A helical minibinder against Gordonia Cas2

Our target is the CRISPR-associated endoribonuclease Cas2 from Gordonia: MTARLSRLLVAYDIVDDRRRTRLANILQSFGDRIQFSVFLVDVTDAQEVRMRAKVNAEIDGRVDSVLFCRLGPTATTGSTSITYLGCRRTTTDDTDFVV

We begin with this 94-residue minibinder: SMMAFIYYAIELYEKVKGNKAYEKATKENTKKVVKLARKKLGDDIPMELLLLIHLGAAVALIEYYIEQGGKKFKIFSEKELEKVIEKAKKIYNQ

Computed backbone of the complex, before any changes:
């Protein structure tokens, strides 16, 4: 980790092929694809805000899902390190505060 | 734990970063395992489990690559990918 960057893992499940391709292109501007639908990004706070805004603008929130997982030595403990955009497909455990 | 597995998967990824043969093989294995997972579990798979399935397929492929002396990748059989899904389910349910 650099002193000015945070590392996030971004995973997505996008229903539409064209939206999925455009989302991948957005994320490639922020980091590396490490798996077909998983990116690893190193971003400043400002870049993270822009990244989340671009992702949110691209997805169809009713059917698409995006997961963000904060990594590195400054990561918070527990489930608070994971956040979502779009429809949330997670456990029924209500201790997670995503929405 | 899920976080421990995520960090392990990222550590292994560093061994194949930029390898085009890995990128091709992992793309094909991921398409197969996601299709299989949706067949077995339905279309509404929790995102954490889907992430673990993606990373599980990648980990299995990189481990195979290391076992082969860093020389080749493979496209896994459906049976091998079922094992990936079952491992992901175990991690998810911890």
């Amino acid at each position: 980790m650099t002193a000015r960057l945070s590392r996030l893992l971004v995973a997505y499940d996008i229903v539409d092929d064209r939206r999925r391709t455009r989302l991948a292109n957005i994320l490639q501007s922020f980091g590396d694809r490490i798996q077909f639908s998983v990116f690893l990004v190193d971003v400043t706070d400002a870049q993270e805000v822009r990244m989340r805004a671009k992702v949110n603008a691209e997805i169809d929130g009713r059917v698409d899902s995006v997961l963000f997982c904060r990594l590195g030595p400054t990561a918070t403990t527990g489930s608070t390190s994971i956040t979502y955009l779009g429809c949330r497909r997670t456990t029924t455990d209500d201790t997670d505060f995503v929405v | 734990s899920m976080m421990a597995f995520i960090y392990y998967a990222i550590e292994l990824y560093e061994k194949v970063k930029g390898n085009k043969a890995y990128e091709k093989a992992t793309k094909e294995n991921t398409k197969k395992v996601v299709k299989l997972a949706r067949k077995k579990l339905g279309d509404d798979i929790p995102m954490e489990l889907l992430l673990l399935i993606h990373l599980g397929a990648a980990v299995a492929l990189i481990e195979y690559y290391i076992e082969q002396g860093g020389k080749k990748f493979k496209i896994f059989s459906e049976k091998e990918l079922e094992k990936v899904i079952e491992k992901a389910k175990k991690i998810y349910n911890q």

The site lies mostly on the target's strands. It offers a hydrophobic surface that includes L9, A11, I34, V38, L40 and L67, the charged residues D13 and D32, and a polar Q35 beside the aromatic loop residue F36. The binder meets it with three helices.

Every effect on binding described here comes from a computed interface score, and the structures are computed too; nothing is measured. Each round makes one or more replacements in the incumbent, the best design so far, and only a superior variant is carried forward.

We open with I66->V in the binder's third helix. It is superior by the score and becomes the incumbent. Neither isoleucine nor the smaller valine keeps up a contact with the target, and elsewhere the backbone of binder H54 loses a hydrogen bond to target Q35. The contacts do not explain this gain.

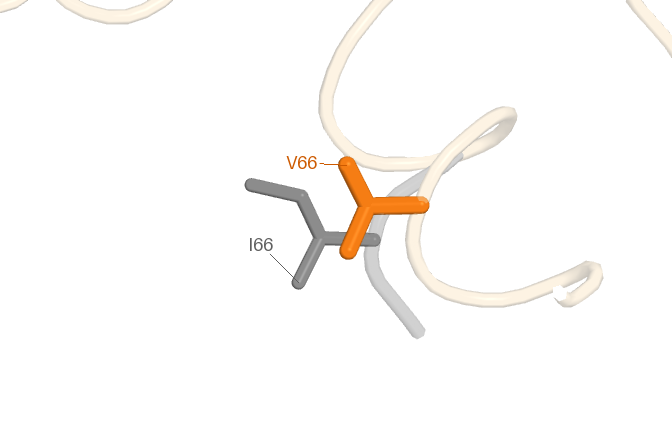
The binder's I66->V, with no target residue near enough to draw; close-ups show the old side chain in gray, the new in orange and target residues in blue. Each close-up shows one of several predicted models, with close polar atoms joined by dashes; the text counts only contacts that most of the models share.

Round two combines H54->N/K72->E, in the third helix and a loop. The pair is superior by the score, so both stay. Binder H54 rests against target Q35, S37 and V38, whereas the smaller asparagine meets only Q35. Binder position 72 has no lasting contact with either charge. A compact amide may fit better beside Q35, but we cannot divide the credit between the replacements.

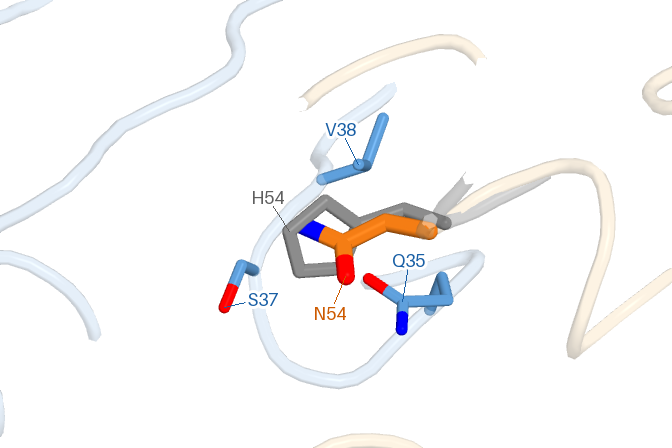
The binder's H54->N beside target Q35, S37 and V38.

Next comes T26->F in the second helix, and by the score it is far inferior. The threonine only grazes target Q35 and F36, yet with phenylalanine the binder can no longer be placed reliably on the target. A light contact need not mean spare room, and the ring is probably too large for this spot.

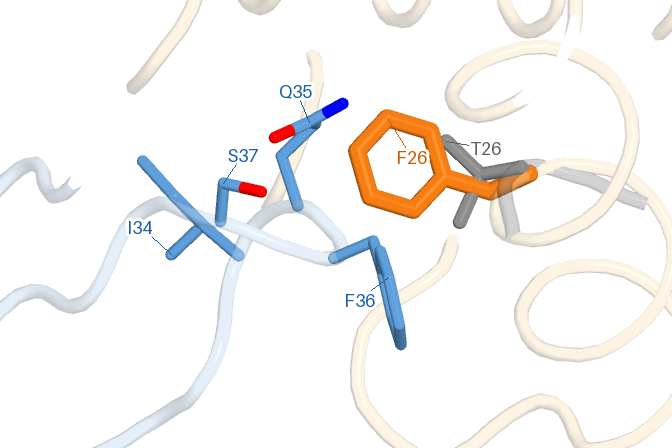
The T26->F variant laid onto the earlier design's pose, with target I34, Q35, F36 and S37.

Round four, E48->N in the third helix, ties with the incumbent. The glutamate lies against target Y84, and the shorter, neutral asparagine hydrogen bonds to that tyrosine. Binder Y7 moves its hydrogen bond from the backbone of target L71 to that of G72, and binder L51 reaches target L67. These exchanges appear to balance.

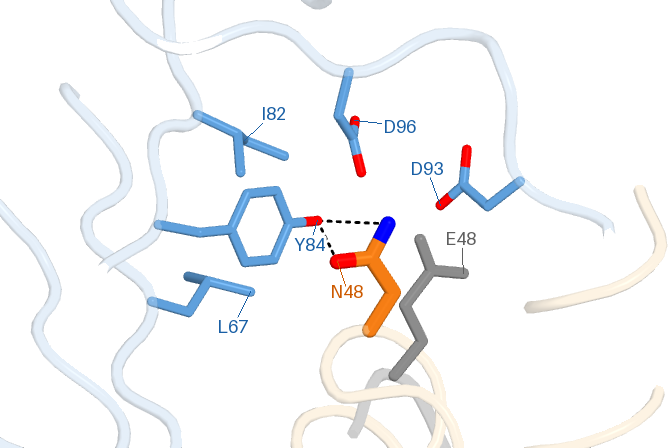
The binder's E48->N near target L67, I82 and Y84.

In the first helix, M3->I leaves the score essentially unchanged. Methionine reaches target C69 and T80, while the shorter, branched isoleucine keeps only T80. Binder I6 gains a contact with target L71, which may make up the difference.

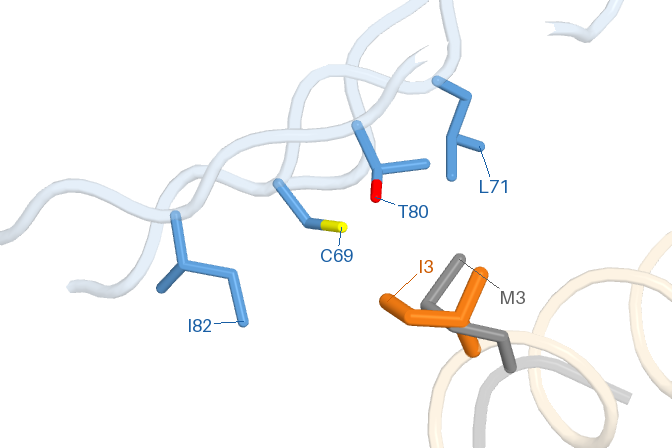
The binder's M3->I with target C69, L71, T80 and I82.

Round six brings K17->L/L55->F, in the loop after the first helix and in the third helix. This variant is far inferior by the score. Leucine gives up the lysine's salt bridge to target D32, while phenylalanine extends binder position 55 from target V38 to L9 and I34 as well. The binder shifts, gaining some contacts and losing others, including the hydrogen bond from its Y22 to the backbone of target I34. The lost polar contact, the added bulk or both could be responsible.

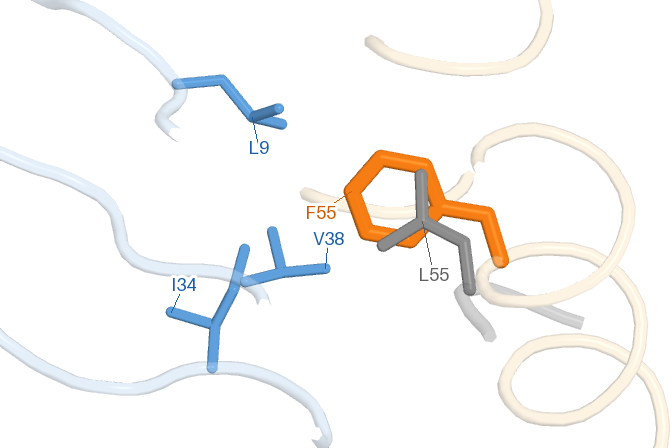
The binder's L55->F among target L9, I34 and V38.

With L49->Y in the third helix, the score holds about level. Neither side chain engages the target consistently, so the added ring and hydroxyl presumably have little to act on.

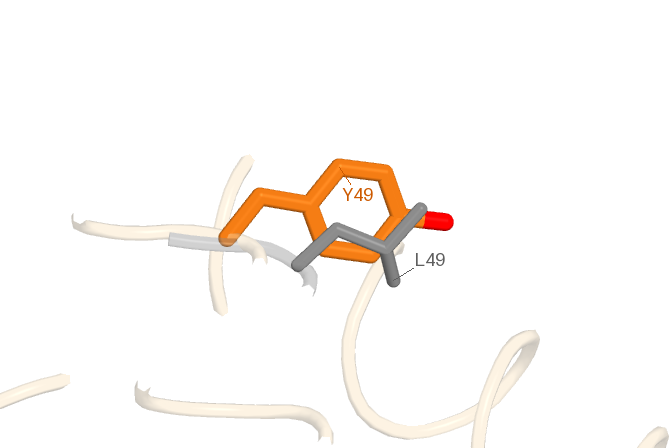
The binder's L49->Y, with no target residue close enough to show.

Round eight makes the single loop replacement K17->M, which is far inferior by the score. Methionine is long and flexible like lysine, but it has no charge, and the salt bridge to target D32 disappears. Binder A58 also loses touch with target Q35, and new hydrogen bonds elsewhere do not rescue the design. Length alone seems insufficient opposite this aspartate.

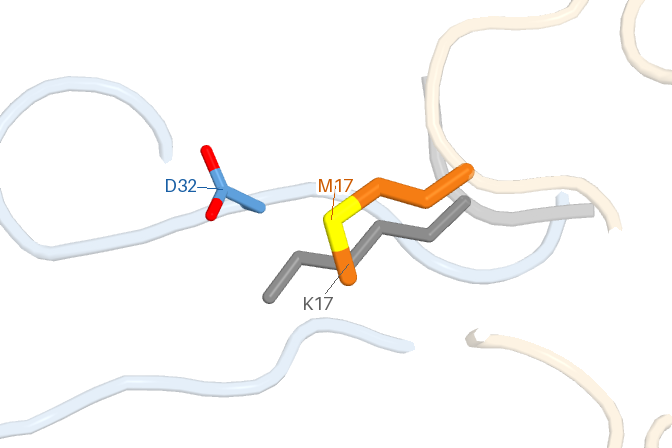
The binder's K17->M opposite target D32.

Now take T26->D in the second helix. The variant is superior by the score and takes over as incumbent. Where threonine only brushes the target, aspartate sits against target Q35, hydrogen bonds to it, and also bonds to the backbone of target F36. Binder Y13 gains a hydrogen bond to the backbone of target R33. A short carboxylate is well suited to accepting hydrogen bonds from amide groups at close range, which plausibly explains the gain.

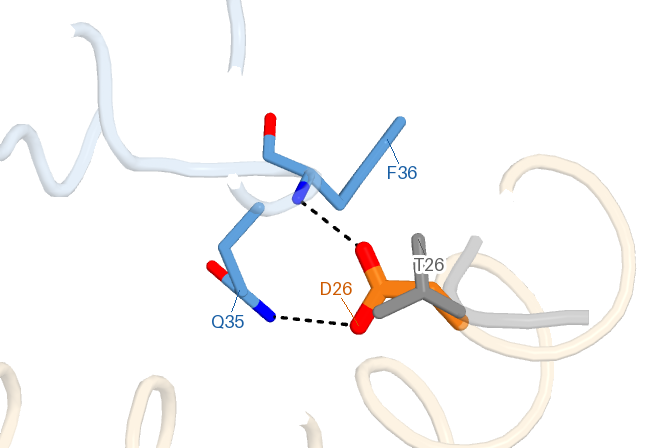
The binder's T26->D next to target Q35 and F36.

Round ten is I10->L in the first helix, and it scores on a par with the incumbent. Both isomers lean on target L40, although the variant loses the contact between binder A58 and target Q35. This hydrophobic patch seems to accept either branching pattern.

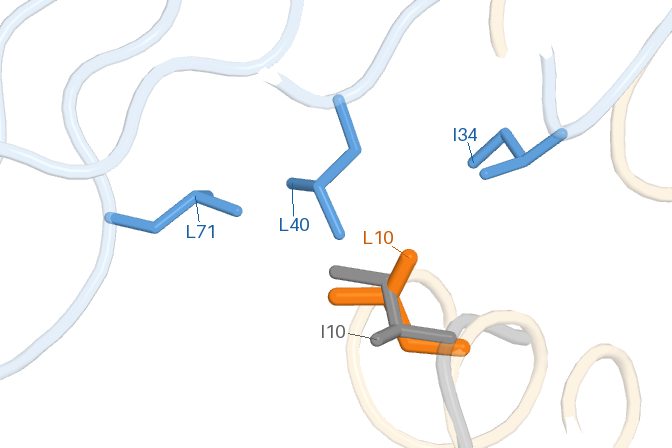
The binder's I10->L with target I34, L40 and L71.

Back in the third helix, E48->L makes no appreciable difference to the score. In this incumbent, glutamate contacts target L67 and Y84 and hydrogen bonds to the tyrosine. Leucine keeps L67 and exchanges Y84 for target I82. Elsewhere, binder D44 meets target R89 and binder M3 leaves target C69. A surface offering both a hydroxyl and aliphatic side chains can apparently accommodate polar or nonpolar partners.

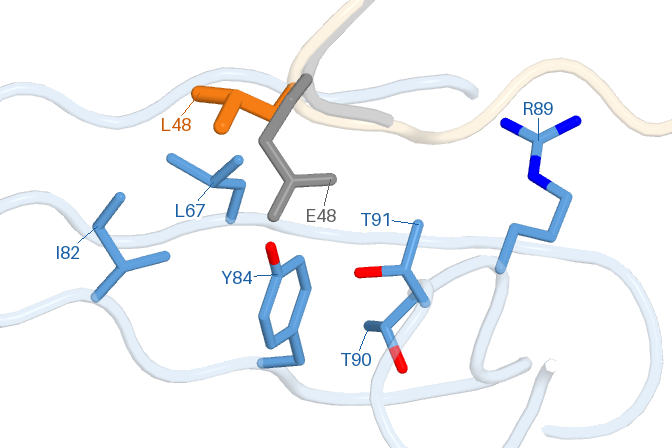
The binder's E48->L beside target L67, I82, Y84 and R89.

Round twelve, P46->Q in the loop before the third helix, is neutral by the score. Neither residue holds a persistent contact with the target. Replacing proline generally frees the backbone, but no benefit to binding is predicted here.

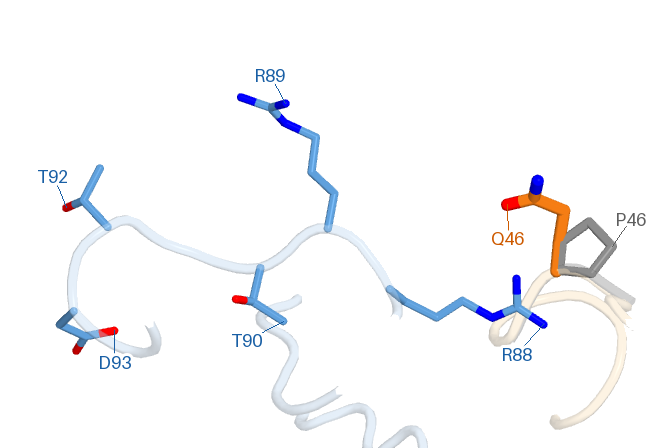
The binder's P46->Q near target R88, R89, T90, T92 and D93.

Then we have L50->F in the third helix, which roughly matches the incumbent. Both side chains lie against target D13. Binder M47 gains a contact with target V66, and binder N54 a hydrogen bond to target Q35. The ring seems to fit, but extra contacts do not automatically strengthen predicted binding.

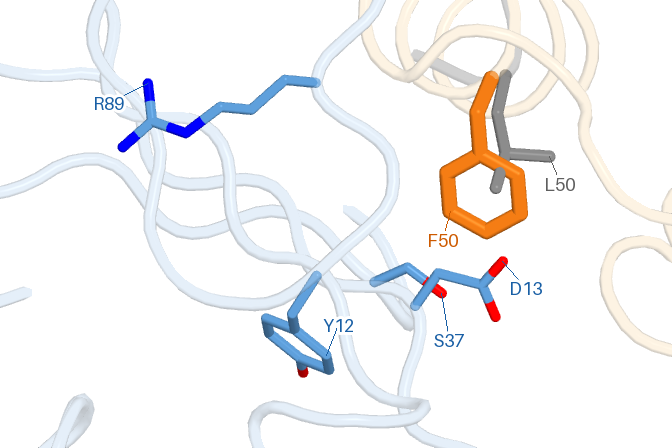
The binder's L50->F with target Y12, D13, S37 and R89.

Round fourteen puts I6->K into the first helix. By the score, the result is far inferior. Isoleucine makes only glancing contact with target L9 and L71, and the lysine variant has no dependable modelled placement. A likely cause is the cost of burying a charge beside those leucines, though the binder's own packing could also suffer.

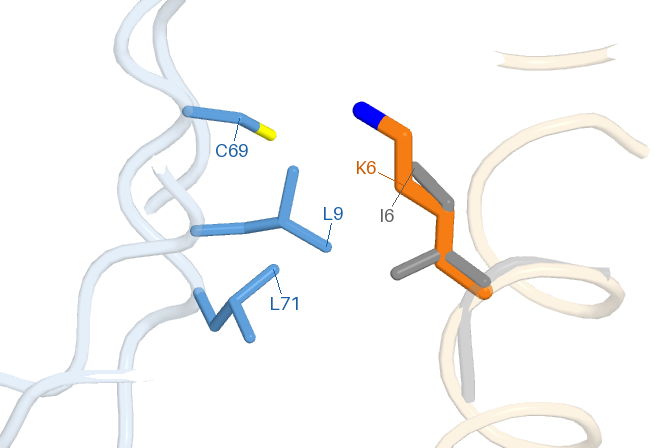
The I6->K variant laid onto the earlier design's pose, with target L9, C69 and L71.

In the second helix, D26->Y proves far inferior by the score. Tyrosine still touches target Q35 and F36, but it makes neither the aspartate's hydrogen bond to Q35 nor its bond to the F36 backbone. A new backbone hydrogen bond from binder N54 to target Q35 does not compensate. Together with the phenylalanine result, this suggests a position suited to a small polar group.

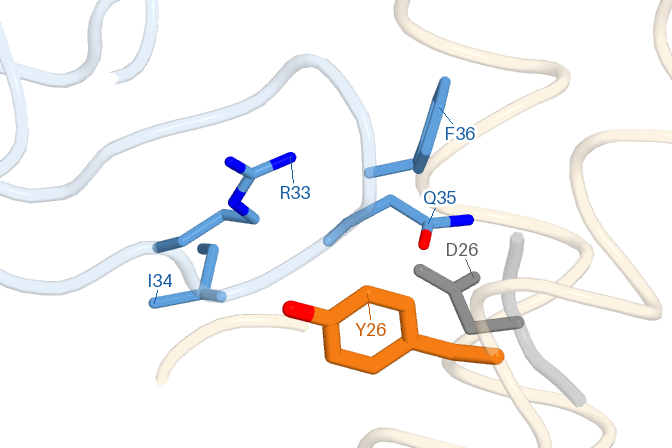
The binder's D26->Y alongside target R33, I34, Q35 and F36.

Round sixteen moves one helical turn along to T30->H, and the score stays about where it is. Threonine hydrogen bonds to target Q35 and rests on F36. Histidine does both and adds a bond to target S37, but binder D26 loses its own bond to Q35. The gain at one position may be paid for at its neighbor.

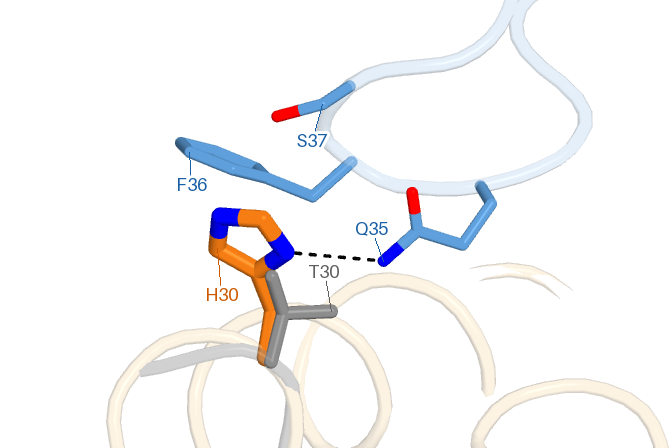
The binder's T30->H facing target Q35, F36 and S37.

The loop replacement K17->H comes out about even with the incumbent. The salt bridge to target D32 gives way to a faint contact, so a full salt bridge is evidently not essential. Unlike methionine or leucine, histidine is polar and can carry a positive charge. That may be enough near the aspartate, although the contacts do not settle it.

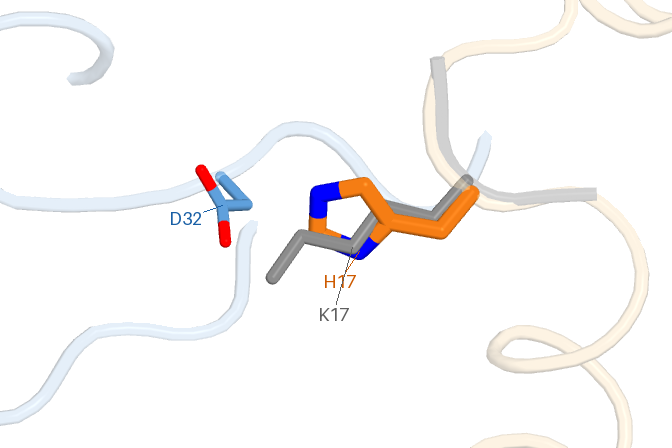
The binder's K17->H opposite target D32.

In round eighteen, T30->S in the second helix is level by the score. Serine preserves both the hydrogen bond to target Q35 and the contact with F36. Threonine's methyl group looks dispensable, and all three residues tried here share an ability to hydrogen bond.

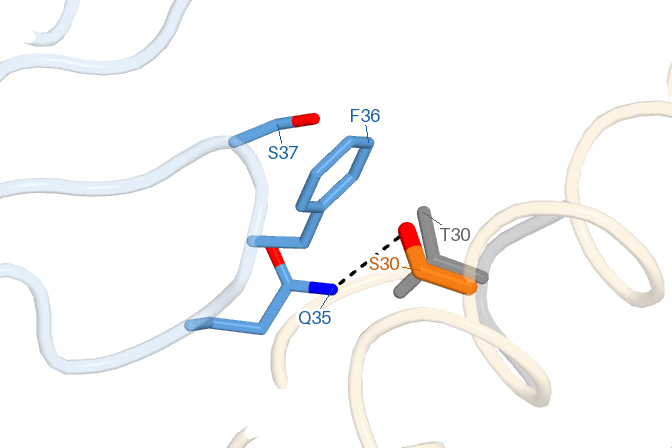
The binder's T30->S with target Q35, F36 and S37.

Round nineteen pairs Y13->D/D26->N, across the first two helices, and is far inferior by the score. The new aspartate at binder position 13 still touches target I34 but lacks the tyrosine's hydrogen bond to the backbone of target R33. Binder N26 keeps a bond to target Q35 and loses the one to the F36 backbone. The salt bridge from binder K17 to target D32 also goes, as does the bond from binder Y22 to the backbone of target I34. A new negative charge near D32 could be unfavorable, but neither replacement is tested alone.

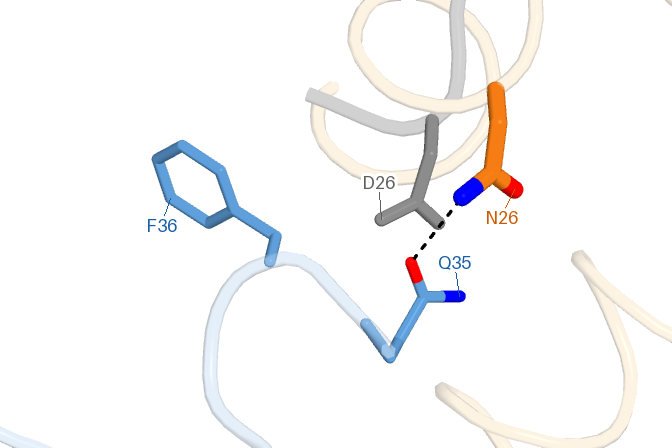
The binder's D26->N beside target Q35 and F36.

The best design overall is therefore the incumbent from round nine, carrying T26->D/H54->N/I66->V/K72->E. It is far superior to the start by the score, and its interface is predicted with confidence.

Here is its sequence: SMMAFIYYAIELYEKVKGNKAYEKADKENTKKVVKLARKKLGDDIPMELLLLINLGAAVALIEYYVEQGGKEFKIFSEKELEKVIEKAKKIYNQ

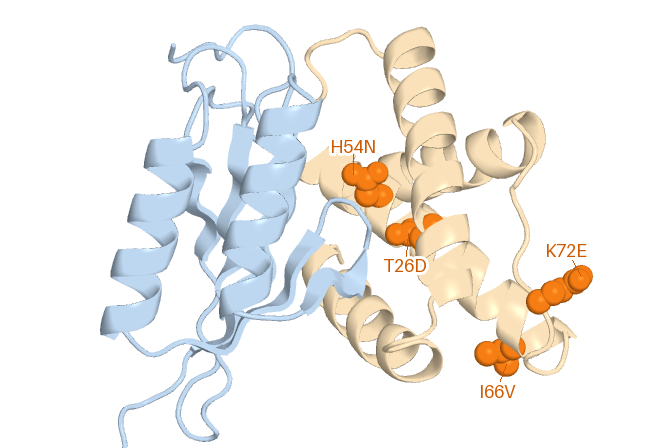
The whole final complex, with the target in pale blue, the binder in pale orange and the side chains that differ from the start as orange spheres.

So what does this target want from a binder? Around target Q35 and F36, the predictions favor polar side chains that can hydrogen bond. Aspartate is the best residue tried at binder position 26, while threonine, serine and histidine all serve at 30. Binder N54 also meets Q35, though its individual contribution is unknown. Binder Y13 and Y22 bond to the neighboring target backbone. Opposite target D32, the predictions favor lysine or histidine at binder position 17, and binder R38, which is never varied, pairs with target D13.

Across the hydrophobic surface, the modelled interface rests on nonpolar and aromatic side chains, namely binder M3, Y7, I10, M47, L51 and L55. The hydrophobic alternatives tried at binder positions 3, 10 and 50 are tolerated without gain, and position 48 accepts glutamate, asparagine or leucine.

The predictions argue against an aromatic ring at binder position 26, a nonpolar side chain at 17 and lysine at 6. They also disfavor the combinations containing F55 or D13 on the binder, without isolating either. Take care even where a side chain only skims the target, because added bulk or charge there can undo the whole predicted interface.